# Reading substitutions in a nanobody against a DjlA domain protein

The target is a co-chaperone DjlA N-terminal domain-containing protein from a Planctomycetaceae bacterium.

Target sequence: MDKQQTVDYLVNIYAVIAADGEVERSETRVFEVIAREIGAGFFERKKAIEAYKESQATATLTGRWSEKVRNLEDMLFAAYCSGSLAPDEKEIIVTQARVLGIEKEQLTVIKTEAKQRFDALR

Starting nanobody, numbered sequentially along the chain: QVKLEESGGGSVQAGGSLRLSCAASGHSIRKYAVGWFRQVPGKEREGVARIRGFDGTTWYADSVRDRFTISQDNAKNTVYLQMNSLKLEDTAIYYCTLGPWNLTGSGSEDDVWGQGTQVTVSS

Modelled complex:
Amino acid sequence: MDKQQTVDYLVNIYAVIAADGEVERSETRVFEVIAREIGAGFFERKKAIEAYKESQATATLTGRWSEKVRNLEDMLFAAYCSGSLAPDEKEIIVTQARVLGIEKEQLTVIKTEAKQRFDALR
Amino acid sequence: QVKLEESGGGSVQAGGSLRLSCAASGHSIRKYAVGWFRQVPGKEREGVARIRGFDGTTWYADSVRDRFTISQDNAKNTVYLQMNSLKLEDTAIYYCTLGPWNLTGSGSEDDVWGQGTQVTVSS
């Protein structure tokens, strides 16, 4: 991913963790773990938070299908780490899946993998 | 990042068999469709077989139907192409691909490609 794609990726993660208006320390750590996994530096992370605070919206990802699918899985993982899949988080994730052309059965596969990652942490 | 590594290519006499492997790393193959394309130098590449990772549904080109079988091993995160009754026309470079769950012979939306493995069929 280029720098703008990396920023857009992280906007979507931050949108999930900030869905209720407050970002707890545990959610900040999840954001940082995901950022490191995709190779995002300090400036990409800062830009993503600033972009979300300005727009209050998710970003439209460009690029590879594999990166779009991973982004959706990371959004679900972040939602699980925040304690539950709250209605606002669910709406954000379902809307993003619809943009990607991912149907309910297909989304269930991605959700299962995110849940397995979360369960492995406990 | 998802990466694909092909293996199993080589030379075989007409009527023989080969098995190609495509090992995926980075992501579970269940989240994608994984396919095989082949290309004869100087010609356009063509779809050979494809498998949808979440339910195992398959697609085959007419030219290989009943001779080739695509399968998956989720524990090894690997897709296989068993090639039986090989013909001279099957000589090509075979590429493993990964993309959306559509089951077509088109690779226009596949965004991860292996380096390719040579299959040579001789008389």
């Amino acid at each position: 991913m280029d720098k703008q794609q990396t920023v857009d990726y992280l906007v979507n993660i931050y949108a999930v963790i900030a869905a209720d208006g407050e970002v707890e320390r545990s959610e900040t750590r999840v954001f940082e773990v995901i950022a490191r996994e995709i190779g995002a530096g300090f400036f990409e992370r800062k830009k993503a938070i600033e972009a979300y605070k300005e727009s209050q919206a998710t970003a439209t990802l460009t690029g590879r299908w594999s990166e779009k699918v991973r982004n959706l899985e990371d959004m679900l993982f972040a939602a699980y780490c925040s304690g539950s899949l709250a209605p606002d988080e669910k709406e954000i994730i379902v809307t993003q899946a619809r943009v990607l052309g991912i149907e309910k059965e297909q989304l269930t596969v991605i959700k299962t993998e995110a849940k397995q990652r979360f369960d492995a942490l406990r | 990042q998802v990466k694909l590594e092909e293996s199993g290519g080589g030379s075989v006499q007409a009527g023989g068999s080969l098995r190609l492997s495509c090992a995926a790393s980075g992501h579970s193959i269940r989240k994608y469709a994984v396919g095989w394309f082949r290309q004869v130098p100087g010609k356009e590449r063509e779809g050979v077989a494809r498998i949808r990772g979440f339910d195992g549904t398959t697609w085959y080109a007419d030219s290989v139907r009943d001779r080739f079988t695509i399968s998956q091993d989720n524990a090894k995160n690997t897709v296989y192409l068993q090639m039986n009754s090989l013909k001279l026309e099957d000589t090509a470079i075979y590429y493993c691909t990964l993309g959306p769950w559509n089951l077509t012979g088109s690779g226009s939306e596949d965004d991860v490609w292996g380096q390719g493995t040579q299959v040579t069929v001789s008389s």

Every structure and effect described here comes from comparing computed models of the complex, and none has been measured.

## Tyr32Ile/Pro100Ile/Asp111Tyr

Does Tyr32Ile/Pro100Ile/Asp111Tyr favour or disfavour complex formation? It is predicted to disfavour it, so the starting design remains the running best.

In the starting binder, Tyr32 of CDR1 rests against the target's Trp65, Ser66 and Val69 and hydrogen-bonds to the Ser66 backbone. In CDR3, Pro100 touches target Trp65, while Asp111 lies against target Arg64 and Trp65 and hydrogen-bonds to the backbone of Trp65 and Ser66. The variant has no reliable modelled pose. All three substitutions disturb the same patch, so their effects cannot be separated.

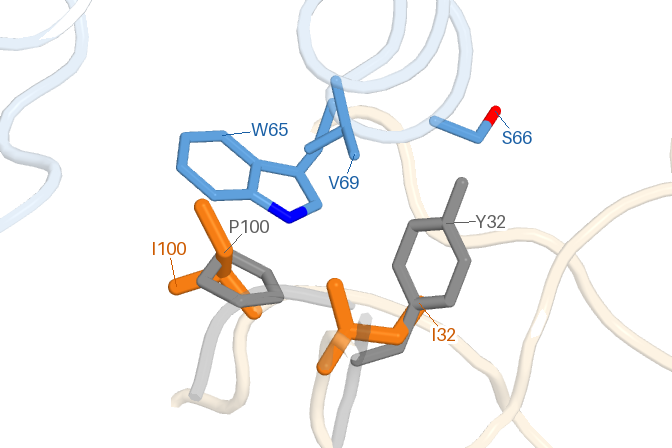
Tyr32Ile and Pro100Ile, overlaid on the earlier design's pose near target Trp65, Ser66 and Val69, with old side chains gray, new ones orange and target residues blue. Only one of the repeated predictions is pictured each time, with dashes for its possible hydrogen bonds; the text goes by what most predictions agree on, which may be fewer bonds.

## Trp101Tyr/Asp111Thr

What is the call on Trp101Tyr/Asp111Thr: keep, cut or indifferent? Cut, because predicted binding worsens sharply.

The binder's Trp101, in CDR3, leans on target Gln106, and tyrosine offers a smaller ring there. Threonine at 111 removes a negative charge beside target Arg64. Either change could explain why the model no longer places the binder with confidence.

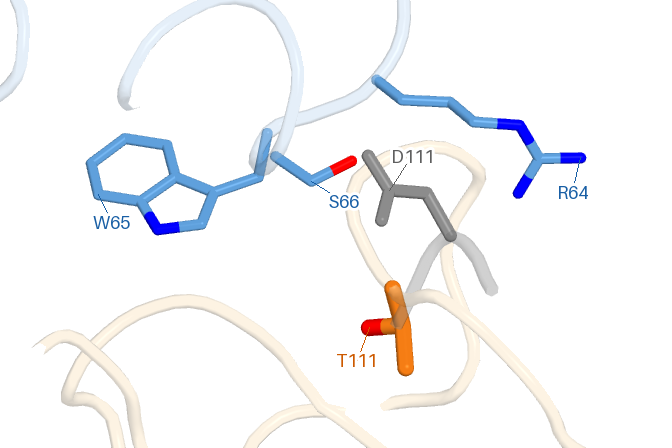
Asp111Thr beside target Arg64, Trp65 and Ser66.

## Phe54Tyr

After Phe54Tyr, how well does the binder bind? Better than before, according to the prediction, and this variant becomes the running best.

Phe54, in CDR2, sits against the target's Gln106 and Val109. Tyrosine keeps those contacts and also reaches target Glu105. Its hydroxyl plausibly suits this polar edge, while the ring still covers the valine. Elsewhere, binder Trp101 gains contact with target Val109 and Ile110, and binder Ser28 loses its hydrogen bond to target Glu113, so the benefit may not be entirely local.

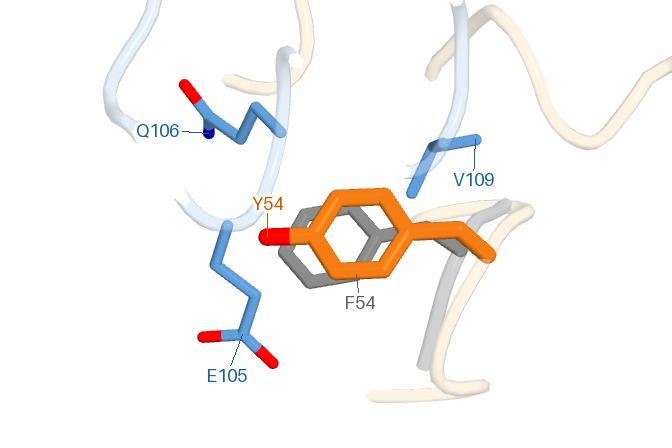
Phe54Tyr with target Glu105, Gln106 and Val109.

## Gly99Phe/Trp101Thr

Does Gly99Phe/Trp101Thr make a better, worse or equivalent binder? A much worse one by prediction, and it is dropped.

Gly99, in CDR3, only grazes target Trp65, whereas binder Trp101 now spans target Gln106, Val109 and Ile110. Threonine is too small to cover that surface, and a phenylalanine in place of glycine may crowd or reshape the loop. No dependable pose emerges to tell these explanations apart.

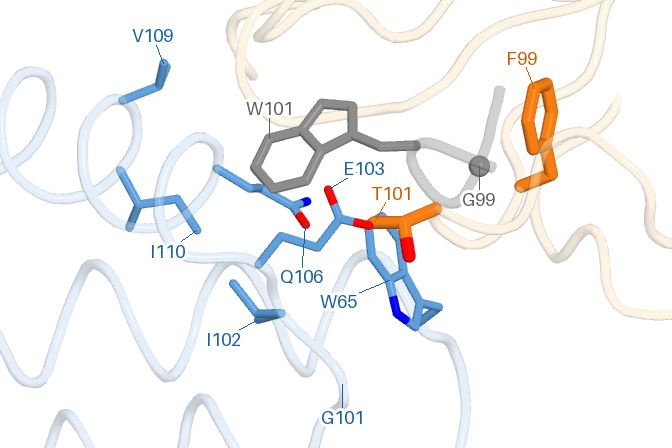
Gly99Phe/Trp101Thr, with target residues including Trp65, Gln106, Val109 and Ile110.

## Ser28Lys

Is complex formation helped or hindered by Ser28Lys? It is strongly hindered in the model, and the running best stands.

Ser28, in CDR1, is only just in contact with target Glu113. A lysine looks like a natural partner for that acid, yet the variant cannot be placed with confidence. The contacts do not explain this. One possibility is that, with the binder's Arg30 and Lys31 already at Glu113, another long positive side chain has trouble fitting in.

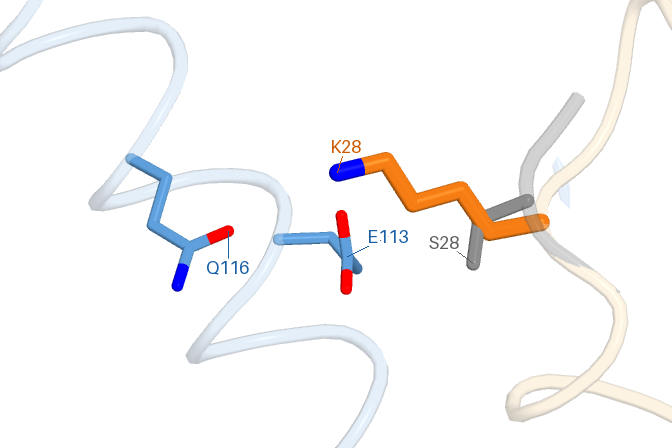
Ser28Lys near target Glu113 and Gln116.

## Ser28Asp/Arg30Thr/Asp111Pro

Should Ser28Asp/Arg30Thr/Asp111Pro be kept, cut or treated as neutral? It should be cut, since computed binding falls steeply.

Aspartate at binder position 28 brings a negative charge toward target Glu113, just as threonine removes the salt bridge that Arg30 of CDR1 makes with that residue. Proline at 111 has no side-chain group to bond with the backbone of target Trp65 and Ser66. The pose becomes uncertain, and any of these changes could be responsible.

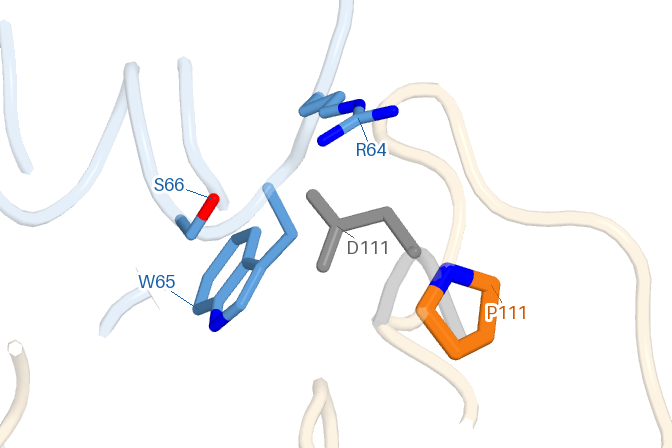
Asp111Pro, overlaid on the earlier design's pose beside target Arg64, Trp65 and Ser66.

## Tyr32Val

How well does the binder hold its target after Tyr32Val? It is expected to bind far less well, so Tyr32 stays.

In the running best, the ring of Tyr32 lies against target Trp65 and Ser66. With valine, the model finds no convincing arrangement. Valine is hydrophobic but short and branched, which suggests that this position needs the reach and broad face of a ring.

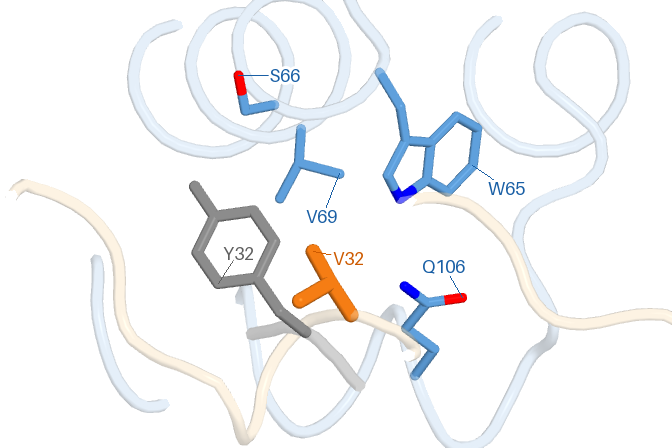
Tyr32Val among target Trp65, Ser66, Val69 and Gln106.

## Asp111Tyr

Is the binder better, worse or equivalent with Asp111Tyr? It is predicted to be far worse, and the substitution is discarded.

The binder's Asp111 sits where the target's Arg64 loop enters a helix, bonding to the backbone of Trp65 and Ser66. The first turn of a helix has exposed backbone NH groups, which a carboxylate is well suited to meet. Tyrosine is bulky and neutral, and it leaves no reliable pose. As the only substitution here, it shows that this position matters in its own right.

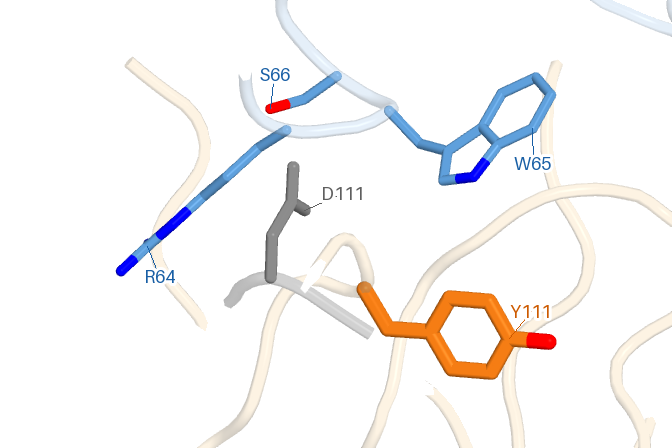
Asp111Tyr beside target Arg64, Trp65 and Ser66.

## Pro100Tyr/Asp111Tyr

Does Pro100Tyr/Asp111Tyr favour or disfavour the complex? The prediction is heavily against it, and neither substitution is carried forward.

Binder Pro100 touches target Trp65, and a tyrosine might in principle stack there. However, the variant also gives up the backbone bonds made by Asp111, and its placement is again uncertain. Asp111Tyr is already very costly alone, so all we learn about Pro100Tyr is that it provides no rescue.

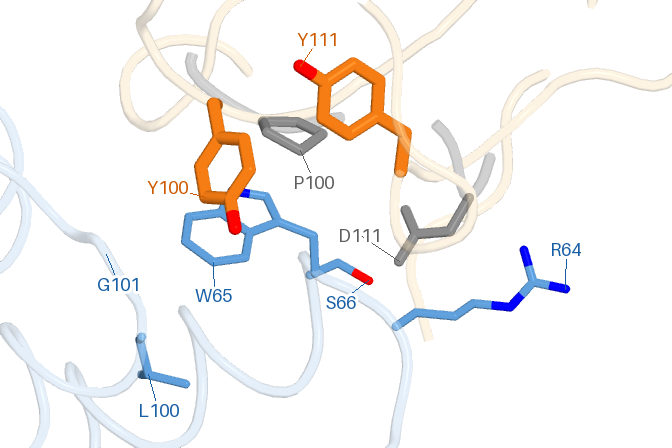
Pro100Tyr/Asp111Tyr with target Arg64, Trp65, Ser66, Leu100 and Gly101.

## Ser28Lys/Lys31Phe

Keep, cut or indifferent: which fits Ser28Lys/Lys31Phe? Keep, as predicted binding improves greatly and this becomes the running best.

Lys31, in CDR1, touches target Val69 and Glu113 and forms a salt bridge with target Glu73. Phenylalanine gives up that bridge but lies across Val69, Glu73, Ile110 and Glu113, and its backbone hydrogen-bonds to target Trp65. Binder Lys28 now forms a salt bridge with Glu113. Nearby, the binder's Gly26 backbone bonds to target Arg70, His27 bonds to Glu73 and Arg30 settles against Glu113, although Trp101 loses contact with target Val109.

Ser28Lys alone is strongly unfavourable, so its effect depends on context. A reasonable inference is that the ring suits the hydrophobic surface of Val69 and Ile110, while the positive charge works better from position 28. Lys31Phe is not tested alone.

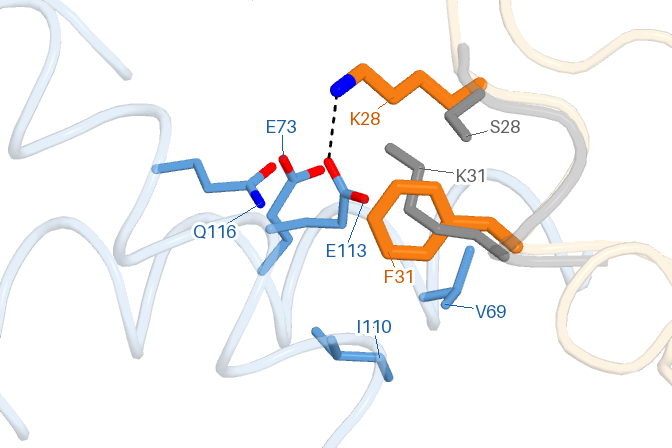
Ser28Lys/Lys31Phe with target Val69, Glu73, Ile110, Glu113 and Gln116.

## Gly99Asn/Asp111Gly

With Gly99Asn/Asp111Gly in place, how well does the binder bind? Much less well in the model, so the running best is unchanged.

Binder Asn99 merely brushes target Trp65, as glycine does. Asp111 touches target Arg64, Trp65 and Ser66 and hydrogen-bonds to Ser66, whereas Gly111 makes no lasting contact. The binder's Asp110 picks up a bond to the Trp65 backbone, His27 meets target Val69 and Arg30 meets target Val109, but His27 loses its bond to target Glu73. Losing the carboxylate at 111 is the likeliest cause, though Asn99 may contribute.

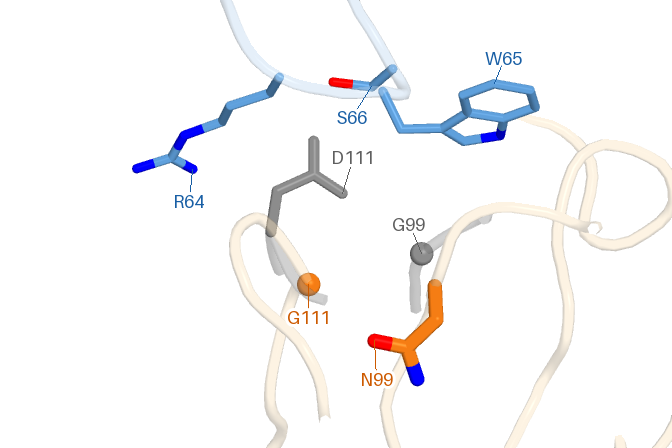
Gly99Asn/Asp111Gly near target Arg64, Trp65 and Ser66.

## Gly26Asp/Arg30Val/Asp111Glu

How does Gly26Asp/Arg30Val/Asp111Glu rate: better, worse or equivalent? It gives a better predicted binder, and all three substitutions enter the running best.

Binder Asp26 keeps the backbone bond to target Arg70. Val30 still touches target Glu113, but without arginine's salt bridge. Glu111 preserves the bonds to target Ser66, bonds to the Trp65 backbone, and adds both a salt bridge and a backbone hydrogen bond with target Arg64. The binder's framework residue Gln1 also bonds to Arg64. Glutamate's extra length probably lets it serve both the helix start and the arginine, but no single substitution can take the credit.

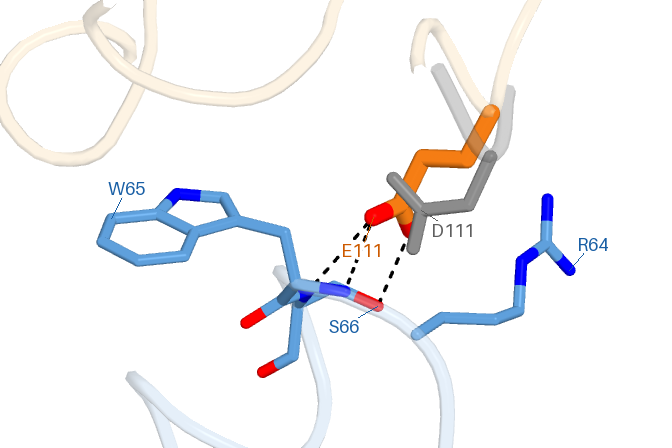
Asp111Glu beside target Arg64, Trp65 and Ser66.

## Asp26Gly/Phe31Lys

Is association favoured or disfavoured by Asp26Gly/Phe31Lys? It is strongly disfavoured in the calculation, so Asp26 and Phe31 remain.

Both substitutions restore starting residues. Binder Lys31 regains the salt bridge with target Glu73 but lacks the ring's contact with target Ile110. Gly26 drifts from target Arg70, and the hydrogen bonds from binder Gln1 to Arg64 and His27 to Glu73 disappear. Binder Val30 shifts from target Glu113 to Val109, while Lys28 settles against Glu113. An earlier running best bonds to Arg70 with glycine at 26, so losing the ring seems the likelier cause, although it is not isolated.

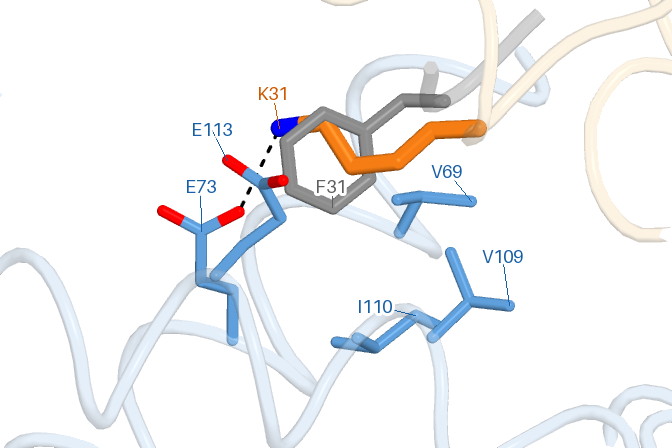
Phe31Lys with target Val69, Glu73, Val109, Ile110 and Glu113.

## Tyr54Asn

What is the verdict on Tyr54Asn: keep, cut or indifferent? Cut, because modelled binding weakens.

In the running best, Tyr54 covers target Gln106 and Val109, but asparagine reaches only Val109. New contacts from binder Lys28 to target Glu113 and from Val30 to Val109 do not make up for it. Read alongside Phe54Tyr, this suggests that a polar group is useful here when a ring carries it.

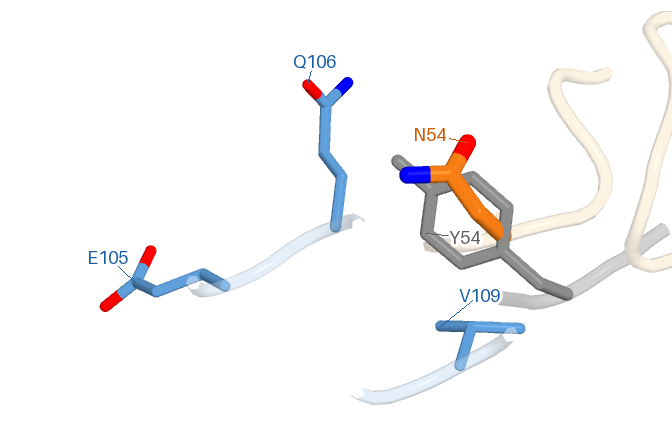
Tyr54Asn with target Glu105, Gln106 and Val109.

## Tyr32Met

After Tyr32Met, how well does the binder bind? Less well, by prediction, so tyrosine is retained.

Methionine touches target Trp65 and Ser66 just as tyrosine does, and the changes appear elsewhere. Binder Asp26 and His27 lose their contacts with target Arg70, and Gln1 loses its bond to target Arg64, although Lys28 gains a salt bridge with target Glu73. The rigid ring may therefore help position CDR1 in a way that flexible methionine and short valine cannot.

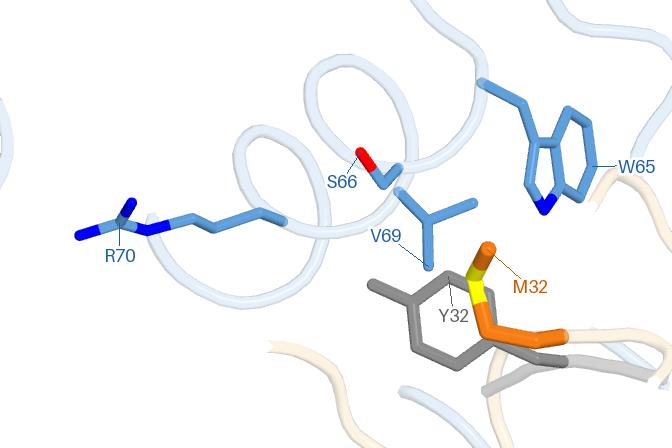
Tyr32Met among target Trp65, Ser66, Val69 and Arg70.

## The resulting design

The best design overall carries Gly26Asp/Ser28Lys/Arg30Val/Lys31Phe/Phe54Tyr/Asp111Glu. It is predicted to bind far better than the starting nanobody, and its interface is modelled with confidence.

Final sequence: QVKLEESGGGSVQAGGSLRLSCAASDHKIVFYAVGWFRQVPGKEREGVARIRGYDGTTWYADSVRDRFTISQDNAKNTVYLQMNSLKLEDTAIYYCTLGPWNLTGSGSEDEVWGQGTQVTVSS

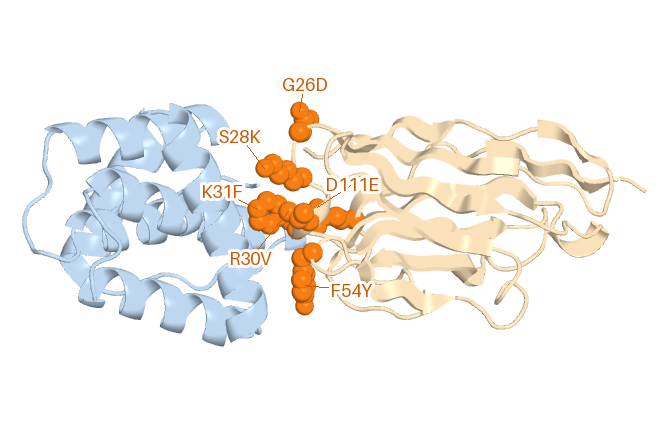
The whole final complex, with the target pale blue, the binder pale orange and side chains that differ from the start shown as orange spheres.

## What this target wants from a binder

The predictions favour an acid at binder position 111, facing target Arg64 and the helix start at Trp65 and Ser66. Glutamate makes the fullest set of bonds there. Every variant with a neutral residue at 111 fares worse, though only tyrosine is tested alone.

They also favour aromatic side chains across the target's helices. Binder Phe31 covers Val69 and Ile110, Tyr32 lies against Trp65 and Ser66, and Tyr54 meets Gln106 and Val109. Trp101 reaches Trp65, Gln106 and Ile110, with Pro100 also touching Trp65, although neither binder position is varied on its own. Around this core, binder Lys28 pairs with target Glu113, His27 bonds to target Glu73, and the Asp26 backbone bonds to target Arg70.

The models argue against removing the charge at 111, replacing the rings at 32 or 54 with smaller or more flexible side chains, and combining Lys28 with Lys31. On this surface, they appear to prefer aromatic coverage of the hydrophobic centre, with charged partners at its edges.